# Designing a nanobody against mouse FKBP7

The target is the FKBP-type domain of the mouse peptidyl-prolyl cis-trans isomerase FKBP7.

Target sequence: GDLLNAHYDGYLAKDGSKFYCSRTQDEGHPKWFVLGVGHVIKGLDIAMMDMCPGEKRKVIIPPSFAYGKEGYAEGKIPPNATLMFEIELYAVT

Starting nanobody, numbered sequentially along the chain: QVQLQESGGGLVQAGGSLRLSCAASGSVSSDYFRTWYRQAPGKQREWVATMLPDGRIKYASSVEGRFTLSRDNAKNTVYLQMNSLKPEDTAVYYCNLGDEFEQYWGQGTQVTVSS

Here is the predicted structure of the unmutated complex.
């Protein structure tokens, strides 16, 4: 149940295309979410569980820990997509 | 664009009840989680409860059994029923809707529980 504050960018691992940048939203404020309650995909939960505030990390997330066979956002993330996220963690409370 | 408006806060005696509402305007995705947080003066923000897109509801241990999260899809509104209130529940309560990519916040509603 820890409360996390982070920025992240999302990429499709297959071709490196960027599908998301948190910094272009909410006047550039980092996102808040709760670890382990389903606010984020399982791969992000796992990756951030052992990160420290101030840490930057690049993670590869297989579809079983991401959006699976269904994909997400009406095909923006296709079925069975492996994802890469670049994460910057600001705070853990 | 989604805008959120919390309401239902106020002053109540310990043991009392309040029902908070979070009304959303705009297009709310069915894939968004719906979450309440609270923040007391001088303390860090604390998670209270989350409704996942599939309807599962999770509560912080400090409120489980006392608070109930529900929604009315026709009104794009999420409710937090708070029973058996304690002075420790005193805080500004914030509504949050979103996913990993988009999040929207209300401006908060004050709940004050007197002993």
């Amino acid at each position: 149940g820890d409360l996390l504050n982070a920025h992240y960018d999302g990429y499709l691992a297959k071709d490196g295309s960027k599908f998301y940048c948190s910094r272009t939203q909410d006047e550039g404020h980092p996102k808040w979410f709760v670890l382990g309650v389903g606010h984020v995909i399982k791969g992000l939960d796992i990756a951030m569980m052992d990160m420290c505030p101030g840490e930057k990390r690049k993670v590869i997330i297989p579809p079983s820990f991401a959006y699976g066979k269904e994909g997400y956002a009406e095909g923006k993330i296709p079925p069975n997509a492996t994802l890469m996220f670049e994460i910057e963690l600001y705070a853990v409370t | 664009q989604v805008q959120l408006q919390e309401s239902g806060g106020g002053l109540v005696q310990a043991g009392g009840s309040l029902r908070l509402s979070c009304a959303a305007s705009g297009s709310v995705s069915s894939d968004y989680f719906r979450t309440w947080y609270r923040q007391a003066p001088g303390k860090q923000r604390e998670w209270v409860a989350t409704m996942l897109p599939d309807g599962r509801i999770k509560y912080a241990s400090s409120v489980e059994g006392r608070f109930t999260l529900s929604r009315d899809n026709a009104k794009n509104t999420v409710y937090l029923q708070m029973n058996s209130l304690k002075p420790e529940d005193t805080a500004v309560y914030y509504c949050n809707l979103g996913d990993e990519f988009e999040q929207y916040w209300g401006q908060g509603t004050q709940v004050t529980v007197s002993s």

Nothing was measured in a lab: every structure and effect described here is a model's prediction.

## 1. What do F to L at position 33 and T to Q at position 50 do?

In the starting binder, F33 in CDR1 rests against target H39, and T50 in CDR2 hydrogen-bonds to the same histidine.

Result: The pair is predicted to be strongly deleterious, so the starting design remains the current lead. The model cannot place this variant reliably. Disturbing the surroundings of target H39 may be costly, but neither replacement can be singled out.

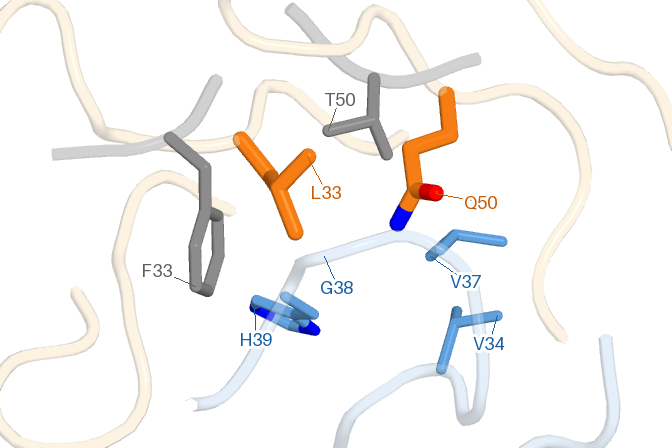
F to L at position 33 and T to Q at position 50 near target V34, V37, G38 and H39, with old side chains gray, new ones orange and target residues blue. Dashes in these pictures mark polar contacts in a single prediction; only those that persist from model to model count as bonds in the text.

## 2. How does F to P at position 101 fare?

Binder F101, in CDR3, sits among target F19, Y20, Y67, Y72 and I77. Its backbone hydrogen-bonds to target Y20 and K31.

Result: Predicted binding is greatly reduced, and no dependable complex emerges. Proline lacks both the aromatic ring and a backbone NH, and it constrains the loop, any of which could matter here.

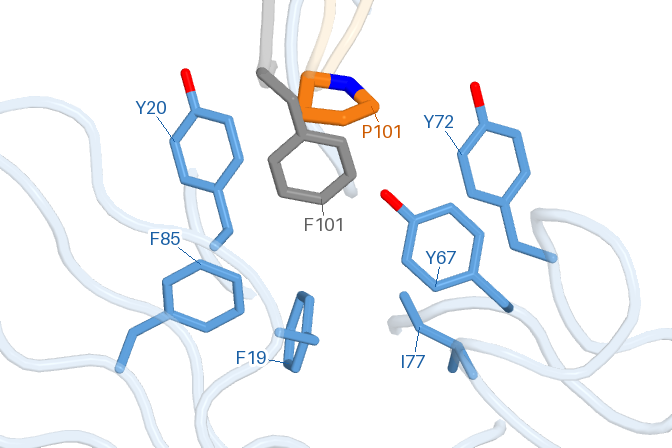
F to P at position 101, with target F19, Y20, Y67 and Y72.

## 3. What follows from F to K at position 33?

This time the binder's F33, lying against target H39, is replaced alone.

Result: The replacement is computed to be favorable, and this variant becomes the current lead. Binder K33 still touches target H39, while binder D99 gains close contact with target Y72. A ring is evidently not required at 33, though the contacts do not clearly explain the gain.

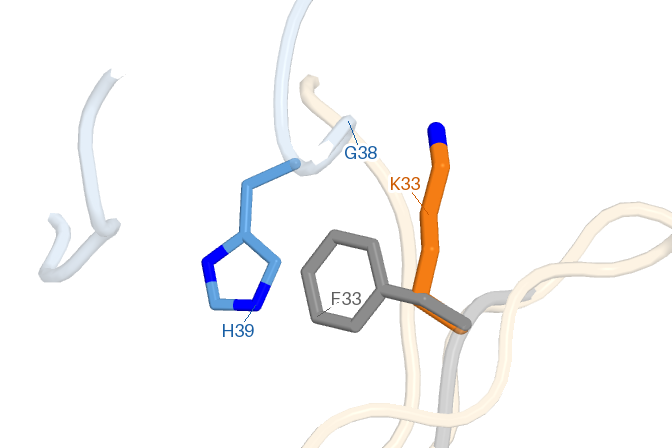
F to K at position 33, beside target G38 and H39.

## 4. What does F to V at position 101 do?

In the current lead, binder F101 touches target F19, Y20, Y67, Y72 and I77, with a backbone hydrogen bond to Y20.

Result: The model predicts a large loss. Binder V101 reaches only target F19 and Y72, and the backbone bond disappears, although binder E100 gains contact with target I41 and L44. Valine is probably too small to fill this aromatic pocket.

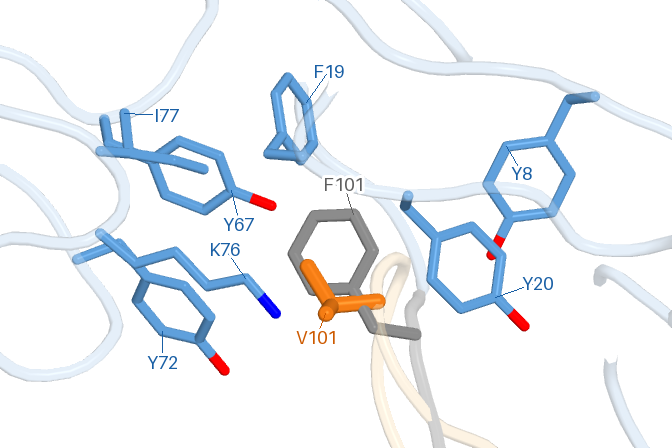
F to V at position 101, among target F19, Y20, Y67, Y72 and I77.

## 5. How does T to D at position 35 fare?

Binder T35, in CDR1, lies against target H39 and hydrogen-bonds to it.

Result: This variant is far less likely to bind, by the model. Binder D35 keeps both interactions, so the contacts do not account for the drop. One possibility is the cost of shielding a charged carboxylate from water.

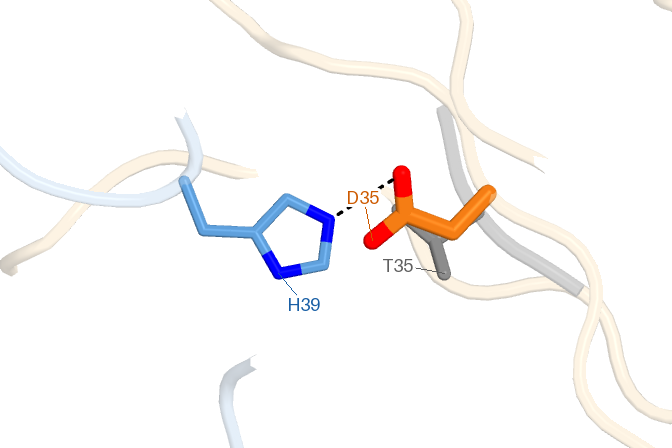
T to D at position 35, next to target H39.

## 6. What about L to H at position 52 with F to I at position 101?

Binder L52, in CDR2, touches target G38, while binder F101 occupies the aromatic pocket.

Result: The combination is computed to be highly unfavorable, and its placement is uncertain. Losing the ring at 101 is a plausible cause, given the valine variant, but the histidine may also contribute.

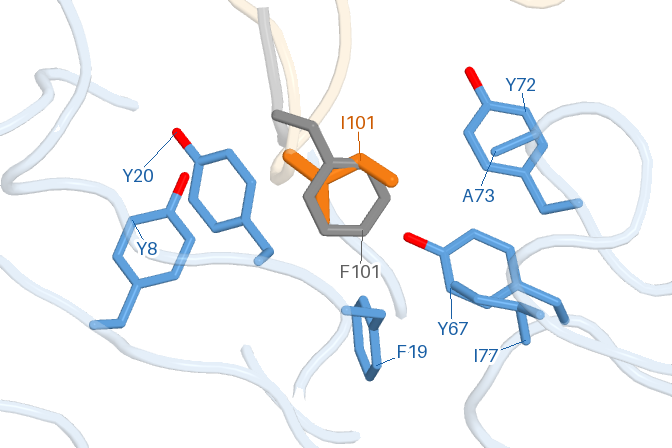
F to I at position 101, with target F19, Y20, Y67 and Y72.

## 7. What do L to F at position 52 and E to R at position 102 do?

Binder L52 contacts only target G38. Binder E102, in CDR3, has no lasting contact with the target.

Result: Predicted binding is reduced. Binder F52 spreads across target V37, G38 and H39, while R102 finds no stable partner. Binder K33 and K58 gain hydrogen bonds to the target backbone at H39 and V37, respectively, but binder T35 loses its bond to H39. The added contacts do not bring a gain, and the cause is unclear.

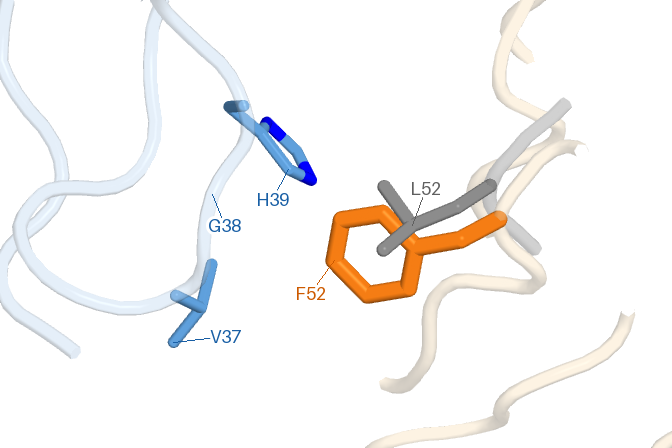
L to F at position 52, beside target V37, G38 and H39.

## 8. What follows from K to Y at position 33 with F to Y at position 101?

Binder K33 leans on target H39, and binder F101 sits in the pocket lined by target F19, Y20, Y67, Y72 and I77.

Result: Together they bring a large predicted loss. Binder Y33 still touches target H39. Binder Y101 adds hydrogen bonds with target Y67 and K31 but leaves I77, and binder D99 no longer presses against target Y72. These modest shifts do not explain so large a drop.

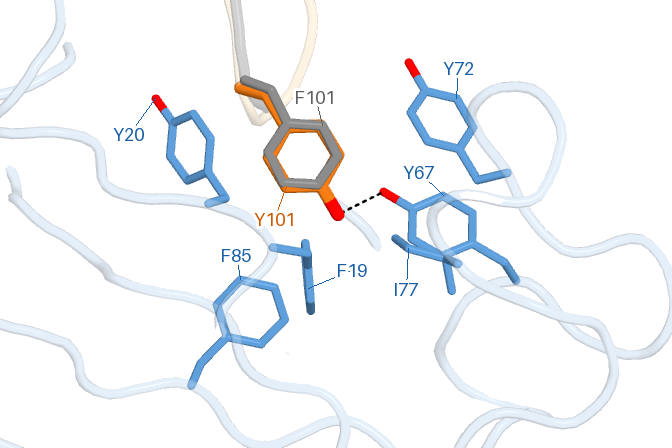
F to Y at position 101, among target F19, Y20, Y67, Y72 and I77.

## 9. How do L to M at position 52 and D to G at position 99 fare?

Binder L52 meets target G38. Binder D99, in CDR3, touches target Y72 and hydrogen-bonds to it.

Result: This pair is predicted to be severely deleterious, with no trustworthy binding arrangement. Glycine cannot supply the side-chain bond and may loosen CDR3, but its effect is not separated from methionine's.

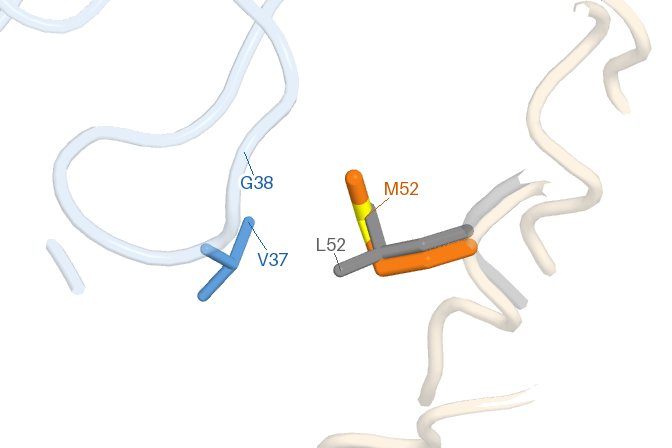
L to M at position 52, near target V37 and G38.

## 10. What about L to A at position 52 with Q to R at position 103?

Binder L52 rests on target G38, and binder Q103, in CDR3, hydrogen-bonds to the backbone of target W32.

Result: Predicted binding falls sharply, and the model settles on no clear complex. Alanine offers less surface, and the longer arginine may miss the backbone bond. Either could be responsible.

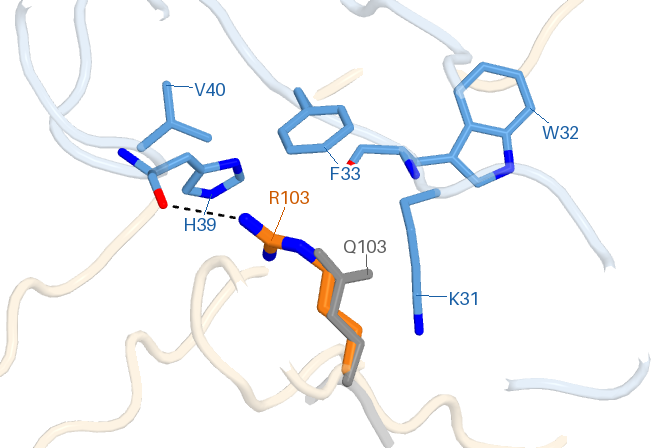
Q to R at position 103, near target K31, W32 and F33.

## 11. What do T to W at position 50 and L to I at position 52 do?

Both lie in the binder's CDR2, where T50 touches and hydrogen-bonds to target H39 and L52 meets target G38.

Result: The variant is much less likely to bind, by the model. Binder W50 covers target V37, G38 and H39 without the hydrogen bond. Binder I52 makes no steady contact, and binder K58 leaves target V37. Tryptophan may crowd this loop, although it is not tested alone.

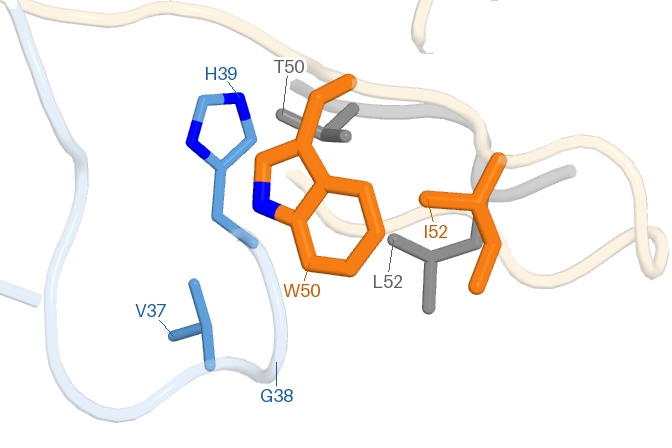
T to W at position 50 and L to I at position 52, by target V37, G38 and H39.

## 12. What follows from E to M at position 100 with E to R at position 102?

Binder E100 touches target V40 and hydrogen-bonds to target Y67 and the backbone of I41. Its own backbone bonds to target Y8. Binder E102 has no regular partner.

Result: The pair is predicted to be beneficial, and both replacements enter the current lead. Binder M100 keeps the backbone bond and trades the other hydrogen bonds for contact with target Y8, V40, I41, L44 and F85. Binder R102 remains unengaged. A flexible, nonpolar side chain probably suits this greasy pocket better than a charged one, though arginine may share the credit.

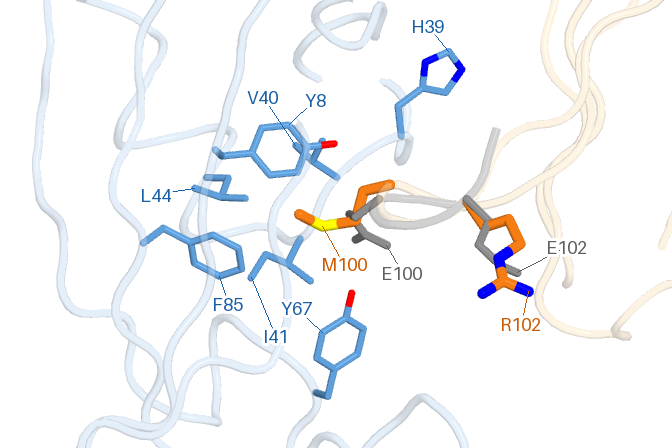
E to M at position 100 and E to R at position 102, with target Y8, V40, I41, L44 and F85.

## 13. How do L to F at position 52 and D to N at position 99 fare?

Binder L52 still contacts target G38, while binder D99 lies against target Y72 and hydrogen-bonds to it.

Result: Predicted binding is improved, making this the current lead. Binder F52 spans target V37, G38 and H39, and N99 keeps the bond to target Y72 without a charge. Binder D31 now bonds to Y72 too, and the backbone of binder R45 bonds to target T93, while binder T35 loses its bond to H39. Since F52 also appears in unfavorable variant 7, the gain may depend on N99 or on the surrounding sequence.

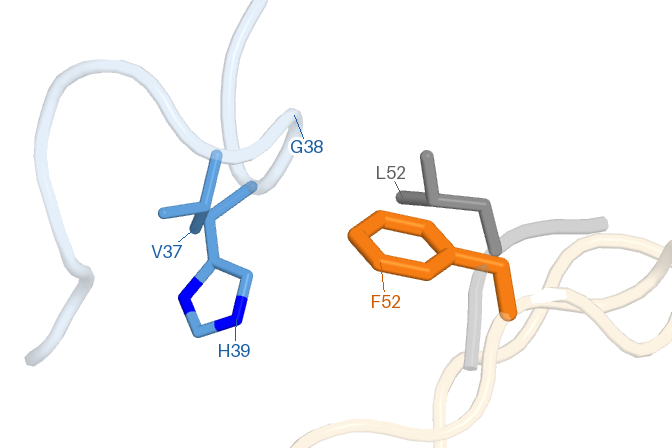
L to F at position 52, alongside target V37, G38 and H39.

## 14. What does F to V at position 101 do in this setting?

Binder F101, now next to M100, contacts target F19, Y20, Y67 and Y72, with its backbone bonded to Y20.

Result: The replacement is computed to be strongly unfavorable. Binder V101 keeps the backbone bond but touches only target Y20. This suggests that the bond cannot make up for the missing ring.

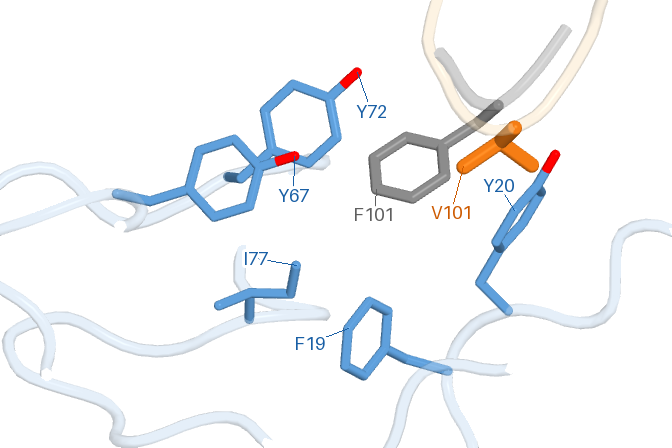
V in place of F at position 101, with target F19, Y20, Y67 and Y72.

## 15. What does F to Y at position 101 do in this setting?

Binder F101, surrounded by target F19, Y20, Y67 and Y72, is again the only residue replaced.

Result: The change is predicted to be about neutral, and the current lead keeps F101. Binder Y101 preserves those contacts and adds a hydrogen bond to target Y67, while binder R102 forms a salt bridge with target D26. The new bonds may only offset the cost of taking polar groups out of water.

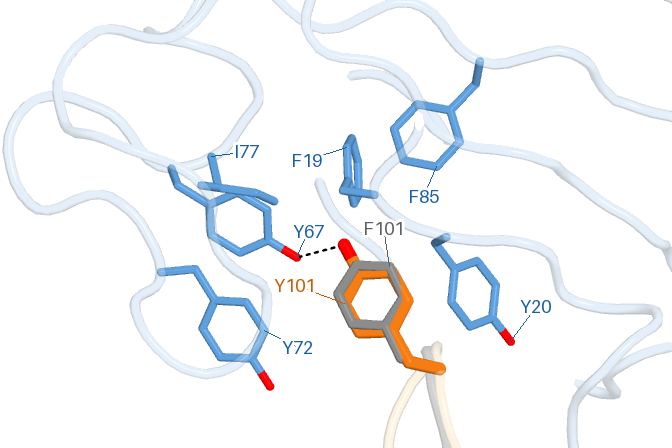
Y in place of F at position 101, with target F19, Y20, Y67 and Y72.

## 16. How does K to Y at position 33 fare alone?

Binder K33 rests against target H39.

Result: There is a predicted gain, and Y33 joins the current lead. It keeps the contact and hydrogen-bonds to the backbone of target H39. Binder S29 gains a bond to target E74, though binder D31 comes close to that like charge. A ring with a hydroxyl may anchor CDR1 well. Both replacements of variant 8 are thus tolerated singly in a later background, so their effects seem to depend on context.

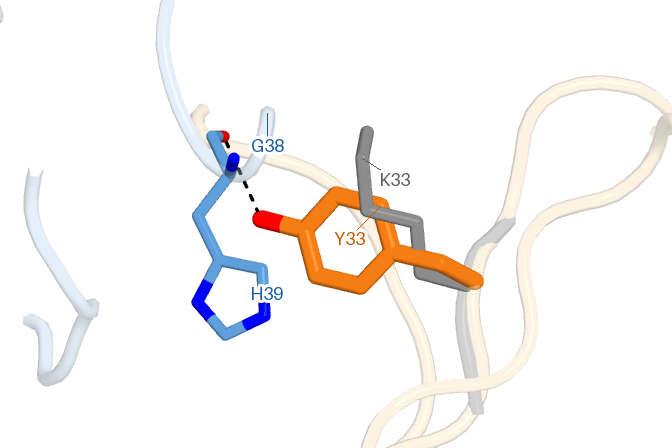
K to Y at position 33, beside target G38 and H39.

## 17. What follows from T to Y at position 50?

Binder T50 hydrogen-bonds to target H39, as do binder Y33 and T35.

Result: Predicted binding is much reduced, and T50 stays. Binder Y50 touches target V37 instead. The bonds from binder Y33 and T35 to H39 also vanish, as does the one from binder S29 to target E74. The bulky ring probably disrupts the whole network around the histidine.

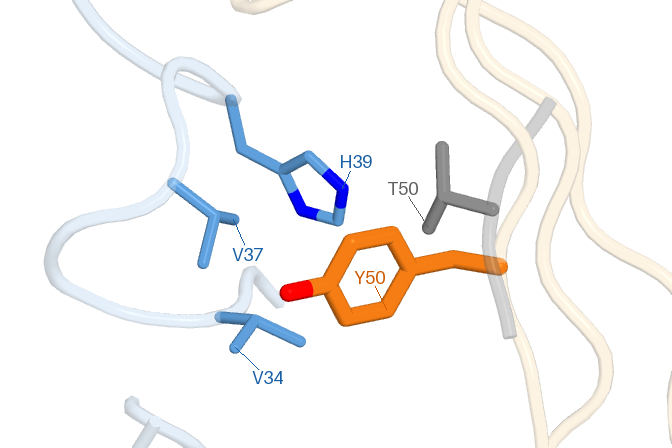
T to Y at position 50, near target V34, V37 and H39.

## The final design

Variant 16 is the best overall, with a confidently modelled interface and far better predicted binding than the start. It carries Y33, F52, N99, M100 and R102.

Final sequence: QVQLQESGGGLVQAGGSLRLSCAASGSVSSDYYRTWYRQAPGKQREWVATMFPDGRIKYASSVEGRFTLSRDNAKNTVYLQMNSLKPEDTAVYYCNLGNMFRQYWGQGTQVTVSS

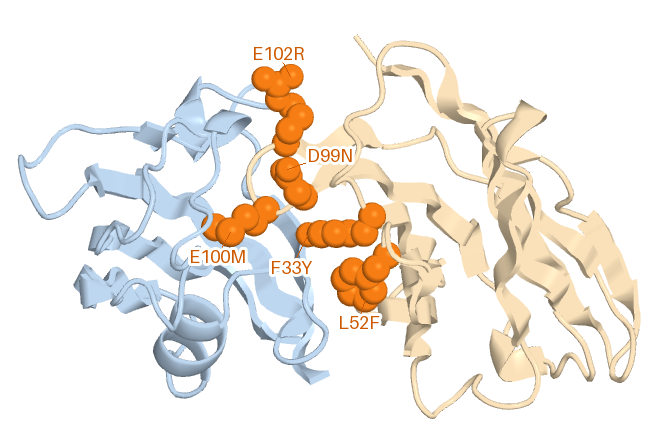
The final complex, with the target pale blue, the binder pale orange and side chains that differ from the start as orange spheres.

## What this target wants from a binder

The predictions favor a CDR3 that fills two neighboring pockets. Binder position 101 needs an aromatic ring among target F19, Y20, Y67 and Y72. Phenylalanine is the most consistent choice, while tyrosine is neutral in one setting. At binder position 100, nonpolar methionine appears to suit target V40, I41, L44 and F85, although it is only tested alongside R102.

Around target H39, the model favors small, uncharged hydrogen-bonding residues at binder positions 35 and 50, both threonine here. Tyrosine at 33 bonds to the target backbone, and phenylalanine at 52 covers target G38 and H39, though both seem to depend on context.

The final design also keeps hydrogen bonds from binder N99 to target Y72 and from binder Q103 to the backbone of target W32. Binder framework residues Y37, Q44, R45, W47 and W105 add contact with target L3, W32, V34, V37 and T93.

The predictions argue against valine or proline at binder position 101, aspartate at 35 and bulky side chains at 50. They also suggest judging each replacement in its full sequence, since extra contacts alone do not ensure better predicted binding.